Mutating an antibody Fv against CutA

The starting design was an antibody Fv set against the divalent-cation tolerance protein CutA from a Marinimicrobia bacterium. Residues are numbered sequentially along each chain, not by an antibody convention.

Target: MTIVSYILLQSTTDSLSIAKNLSKKLVDKKLSPCVHIIHSPNTYYKWEGETISTKEYIILIKTNNLNKEKIISLLNKEHNYNNPEILSRSFTIESKDYIKWFDKELNE

Starting design: VH: QVKLQQSGAEFVKAGASVKLSCKTSGYNFIRRQMHWVKQSPGQGLEWIGEIVVVQDITNYNQKFKGKATLTVDKSSSTAYMHLNSLTSEDSAVYYCTSRDRHRYSWGQGTTVTVSS VL: DIELTQSPLSLPVSLGDQASISCTSSQSHLYENENTDVHWYLQKPGQSPKLLIYTVSHRASGVPDRFSGSGSGTDFTLKISRVEAADLGIYFCSQRVEDLTTFGGGTKLEIK

Backbone model:
């Protein structure tokens, strides 16, 4: 029996249109029941040897282990960065009614 | 080496349409955003819009909605801008510029001259 | 509607002078940190614009260190510490907010 686990996928882009279109597509395809776009007005990183600060949009994608690889494939295909951030971490849903809704809104 | 090669000058009558091209090489065309910019004689730069190539998303300056249409041919790494219903106010130099995050590469510009 | 206002429109200088160009954004209070996507370009006579400064203060590759950018909020400045003949031309600032780009009106740097 495959154990279902919940995972949070995270990616980041400097394009609001990319973030919005990915989020809508993920929900419409039932790959995630809920995607957050979080504005990050001050994102620090190295660029060509310089530490820079710029605005980015963080895409937080709630899903399960069964849909994980399909989402990673979609992000790699449709992201505007050559080397996009794609991170995953586990989470626990603490509300039984939320679990029912969450599972209903995902592909099996 | 990133290169943006724009099509040649256009001399057209008012009311006509024109399609400008911007052929690119030396980078991943799919991953960059292509912008188009207008420079009228004696005036500054006006942003027309962008196409986010990977998803075929266009974002336009509201002033140019209905005037400009941005498209791409991914197989030839070429961006296009169609300008319709030309008037003398559309006479300008038009630039394509490719954005990869903080890198901007400019084409050489295409002069459009609209006669009445 | 975001506007960028450059001043001055014309800046006559002698070679070796210090020059300073100002760019002010109308979008001061909509999103407090949106102004990090402010860039500066130089358009030399007969050429296309070329990026000088990206993200307020970072010099593009090959740009000499006599060029510096600064600013925050709505007010941004480009400084040239010692003007050379190669620096003459028209300077533009730009800002990108939520996928929309705006250019300033330009500043012509020219010999007195």

CDR-H3 lay over the target's aromatic residues Y45, W47 and Y81, with salt bridges to nearby acids. CDR-H1 met the target around N80 and N82, while CDR-H2 rested on the helical residues S17, I18, N21 and E78. The light chain touched target D14 to S17 and, through CDR-L1, N42 and K55.

All structures and binding verdicts here were computed, not measured. Each mutant was built from and compared with the reference, the best design up to that point.

The heavy-chain R31V+R103K mutant was predicted to bind less well than the starting design. In CDR-H1, R31 had hydrogen-bonded to the backbone of target N76 and H79 and packed against N80 and N82. The short valine made no lasting contact, although heavy-chain R32 took over some of these partners. In CDR-H3, K103 preserved the packing on target W47 and the salt bridge to E48. This suggested position 31 as the cause, but the pair was not separated.

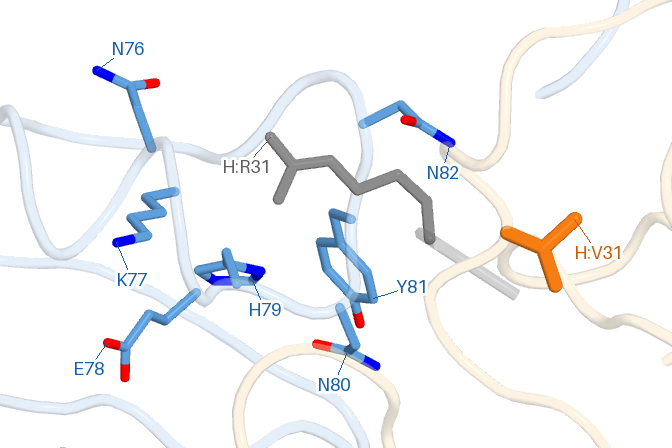
Heavy-chain R31V beside target N76 to N82, with the old side chain gray, the new one orange and target residues blue. In every panel, a dashed line is a polar contact in that particular model; only those that persist from model to model count as bonds in the text.

Heavy-chain V52I+D56E, within CDR-H2, favored binding in the prediction. Isoleucine packed against target I18 as valine had, and its extra carbon may have filled that hydrophobic contact better. Neither acid at position 56 engaged the target steadily. Elsewhere, heavy-chain R31 gained a hydrogen bond to the target K77 backbone, and light-chain D99 traded packing on L16 for a hydrogen bond to S15. Neither mutation could be credited alone, and both entered the reference.

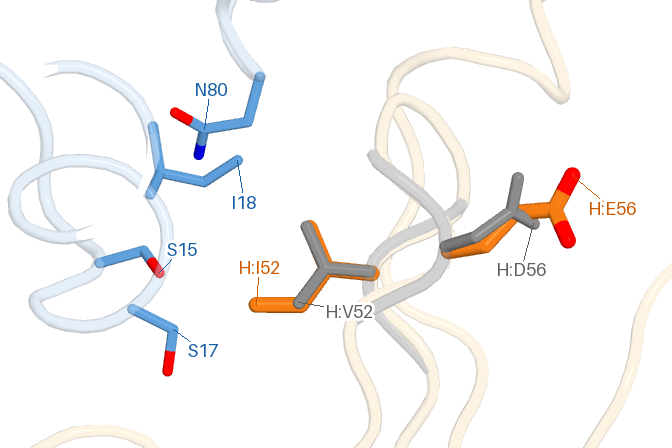
Heavy-chain V52I+D56E with target S15, S17, I18 and N80.

As far as predicted binding went, heavy-chain I57W+H102Q was detrimental. In CDR-H2, I57 had fitted against target S17, I18 and N21, whereas the bulky tryptophan met only N21. In CDR-H3, glutamine kept the histidine's packing on target W47 and I52 but lost T54 and the hydrogen bond to Y45. Either loss could have been responsible.

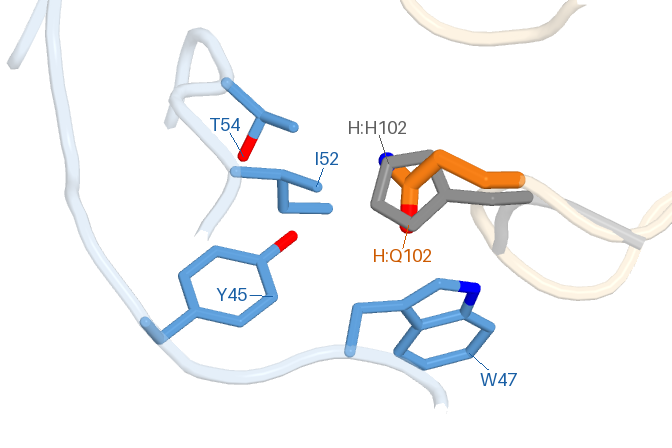
Heavy-chain H102Q with target Y45, W47, I52 and T54.

Heavy-chain D100Y was evaluated next, and the computed verdict was beneficial. This CDR-H3 aspartate had only grazed target W47 and N82. Tyrosine packed against W47, Y81 and N82 and hydrogen-bonded to the N82 backbone, although heavy-chain N28 lost its bond to that residue. An aromatic ring probably suited this aromatic patch better than a small, charged group that is costly to bury. Y100 joined the reference.

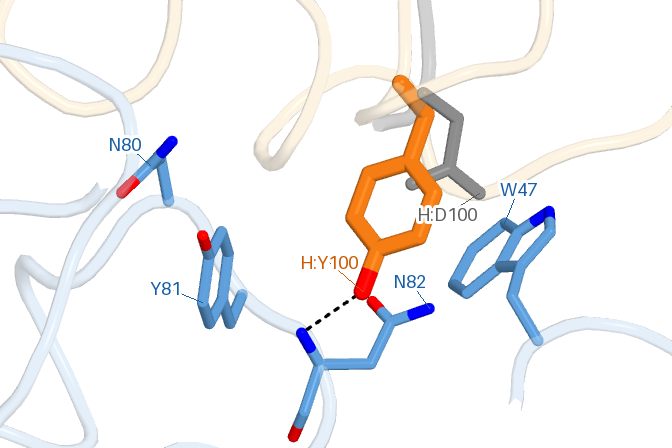
Heavy-chain D100Y with target W47, Y81 and N82.

Heavy-chain V54N, in CDR-H2, disfavored binding in the model. Valine had nestled against target E78, H79 and N80. Asparagine exchanged all of that for a hydrogen bond to the K77 backbone, while heavy-chain R31 lost its own bond there and heavy-chain Q55 came off target I18. The new polar contact apparently did not repay the lost packing.

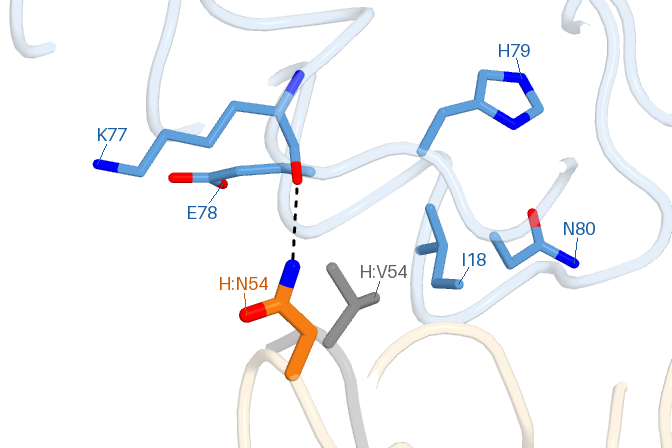
Heavy-chain V54N with target K77, E78, H79 and N80.

For expected binding, heavy-chain N59S was unfavorable. The CDR-H2 asparagine had hydrogen-bonded to target S17, which serine scarcely reached. Light-chain D99 also loosened its hold on neighboring target S15 and L16. Serine can form hydrogen bonds, but here it seemed too short.

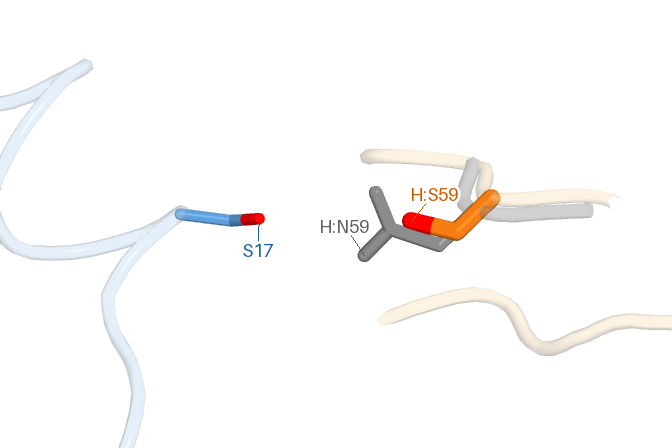
Heavy-chain N59S with target S17.

Heavy-chain R101L + light-chain E98Q was judged strongly detrimental to predicted binding. In CDR-H3, R101 had packed among target Y45, W47 and Y81, hydrogen-bonded to Y45 and formed a salt bridge with target E56. Leucine retained only the packing on W47 and Y81. In CDR-L3, Q98 lay against target L16 just as glutamate had, so the lost arginine was the likelier cause.

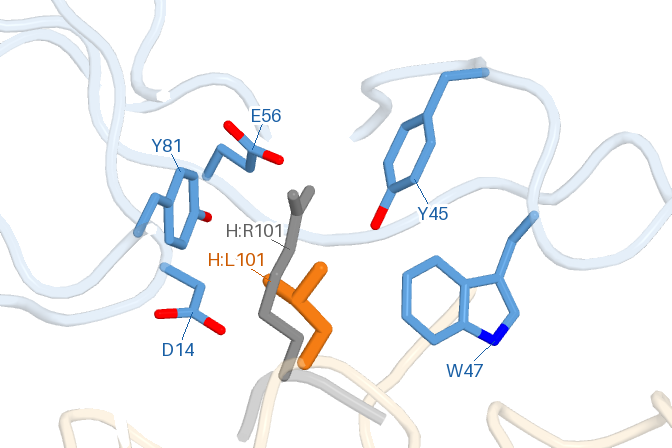
Heavy-chain R101L with target Y45, W47, E56 and Y81.

Heavy-chain I52V+Y100D, which restored two starting residues, greatly disfavored modelled binding. Valine still met target I18, but aspartate gave up the tyrosine's packing on target W47, Y81 and N82 and its backbone hydrogen bond. This agreed with the earlier gain from D100Y alone, though position 52 may have contributed.

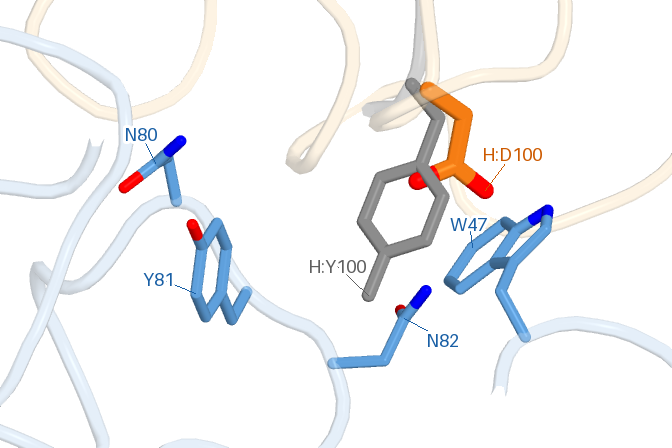
Heavy-chain Y100D with target W47, Y81 and N82.

In terms of predicted binding, heavy-chain I57Q+R101L was highly detrimental. The mutations removed an isoleucine from the target's S17, I18 and N21 surface and the arginine that paired with target E56. The complex could not be modelled reliably, so there were no new contacts to interpret.

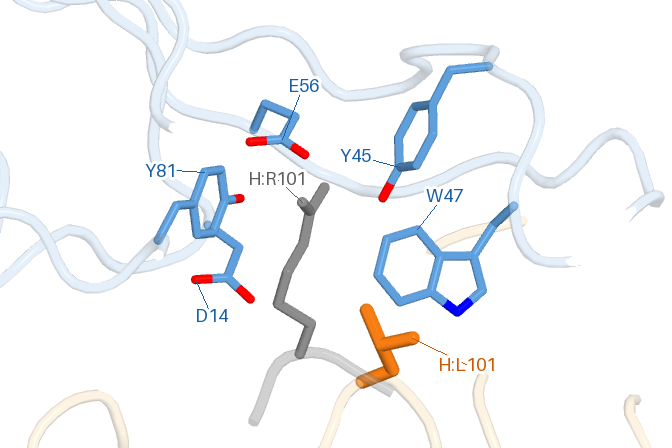
Heavy-chain R101L with target Y45, W47, E56 and Y81.

The computed verdict on heavy-chain Q55N + light-chain E98I was a large loss. In CDR-H2, Q55 had packed against target I18 and E78 and hydrogen-bonded to the E78 backbone. Asparagine, one carbon shorter, made only a hydrogen bond to N21. Light-chain I98 merely brushed target L16 and Y57, where glutamate had packed on L16. Both sites lost contact, and their shares of the effect were unknown.

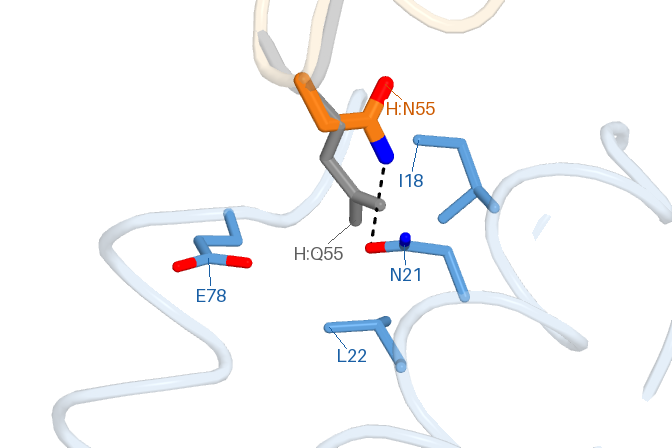
Heavy-chain Q55N with target I18, N21 and E78.

Heavy-chain Y100W, in CDR-H3, was predicted to weaken binding sharply. Tryptophan made only glancing contact with target W47 and lost the tyrosine's interactions with Y81 and N82. Aromatic character alone was thus not enough. The site probably needed tyrosine's size and shape, perhaps along with its hydroxyl.

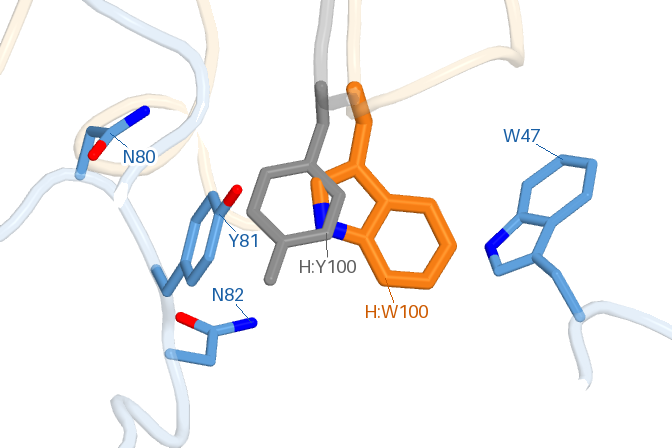
Heavy-chain Y100W with target W47, Y81 and N82.

As far as computed binding went, heavy-chain R31H was roughly neutral. Histidine lost the arginine's hydrogen bonds to the backbone of target N76, K77 and H79 but still packed against N80, Y81 and N82. Those bonds therefore seemed dispensable. The packing, which valine had failed to supply, may have mattered more. The reference kept R31.

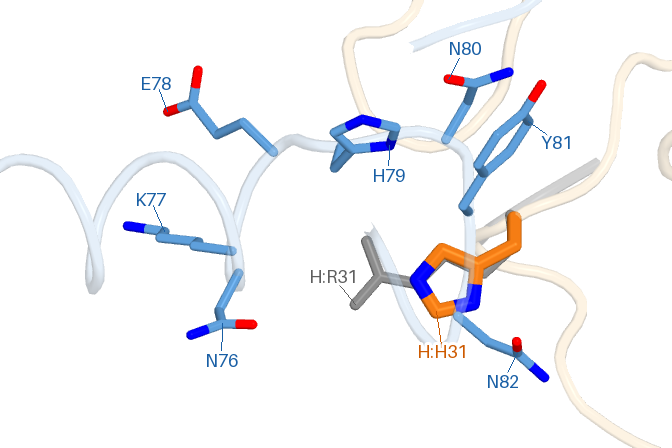
Heavy-chain R31H with target N76 to N82.

Heavy-chain R103S + light-chain N35S received a beneficial verdict in the prediction. Heavy-chain S103 gave up the salt bridge to target E48 and most of the contact with W47. In CDR-L1, however, where N35 had made no stable contact, S35 hydrogen-bonded to target P41, N42 and S53, largely through backbone atoms, and packed against T54. The smaller residue may have let the loop settle closer. That network was a plausible source of the gain, though it was not tested alone, and both mutations passed into the reference.

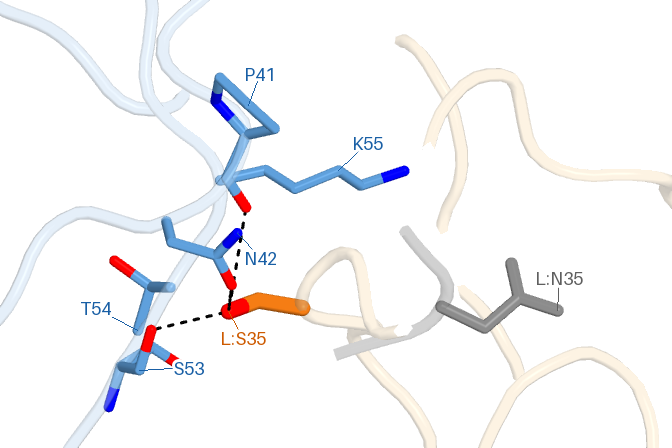
Light-chain N35S with target P41, N42, S53 and T54, the old binder laid onto the new pose.

Heavy-chain R101Y + light-chain Y31D strongly disfavored predicted binding. Like leucine, heavy-chain Y101 packed against target W47 and Y81 but missed Y45 and could not form the salt bridge to target E56. In CDR-L1, Y31 had rested on target P41, whereas aspartate found no steady partner. Both losses may have counted.

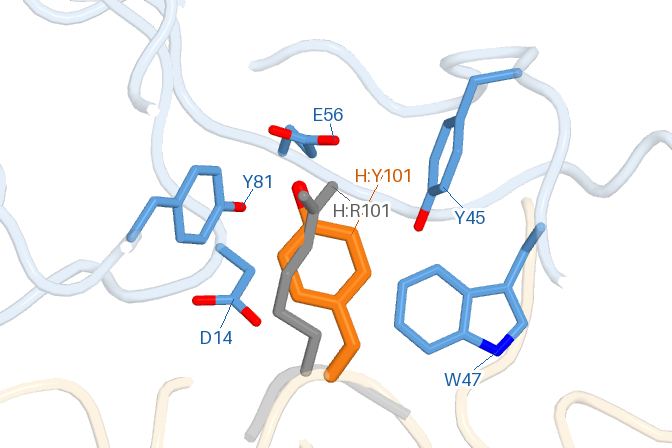
Heavy-chain R101Y with target Y45, W47, E56 and Y81.

For modelled binding, heavy-chain R101K was detrimental. Lysine kept the positive charge and the packing on target W47 and Y81, yet it too lost Y45 and the E56 salt bridge. This single mutation suggested that charge was insufficient, and that the site depended on the reach and broad hydrogen-bonding face of arginine's guanidinium group.

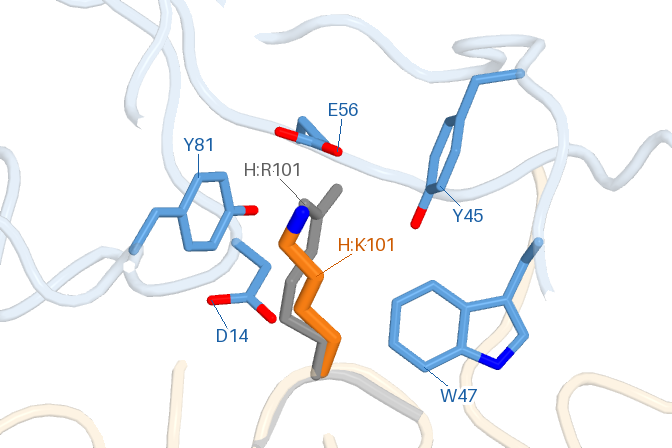
Heavy-chain R101K with target Y45, W47, E56 and Y81.

The best design overall carried heavy-chain V52I+D56E+D100Y+R103S and light-chain N35S. It had a confidently modelled interface and was predicted to bind far better than the starting design.

Final design: VH: QVKLQQSGAEFVKAGASVKLSCKTSGYNFIRRQMHWVKQSPGQGLEWIGEIIVVQEITNYNQKFKGKATLTVDKSSSTAYMHLNSLTSEDSAVYYCTSRYRHSYSWGQGTTVTVSS VL: DIELTQSPLSLPVSLGDQASISCTSSQSHLYENESTDVHWYLQKPGQSPKLLIYTVSHRASGVPDRFSGSGSGTDFTLKISRVEAADLGIYFCSQRVEDLTTFGGGTKLEIK

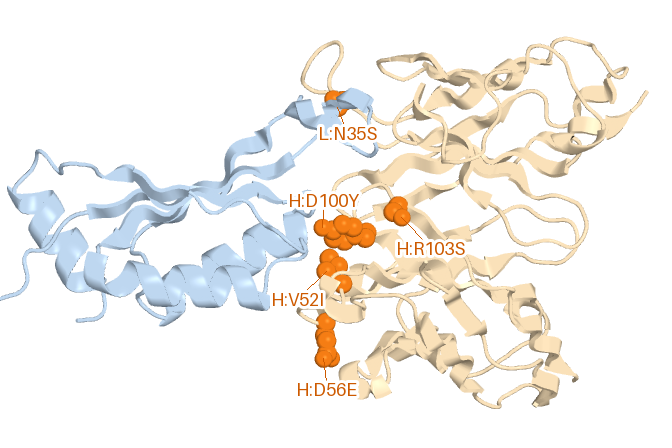
The whole final complex, with the target pale blue, the binder pale orange and side chains that differ from the start as orange spheres.

The predictions favored a binder centered on the target's Y45, W47 and Y81 patch, with tyrosine at heavy-chain 100 to pack against it and arginine at heavy-chain 101 to reach target Y45 and E56. In CDR-H2, they favored valine at 54 against target E78 and N80, and asparagine at 59 to reach target S17. Heavy-chain 31 accepted either arginine or histidine against target N80 and N82.

Paired mutations gave more tentative support to isoleucine at heavy-chain 52 and 57 and glutamine at 55 around target I18, and to histidine at heavy-chain 102 beside target Y45. They also supported a small polar residue at light-chain 35, in a design that did without the salt bridge to target E48.

The predictions argued against aspartate or tryptophan at heavy-chain 100, every replacement tried at 101, trading packing for a hydrogen bond at 54, and shortening the side chain at 59. On this target, fit and reach appeared to matter more than chemical resemblance to the residue replaced.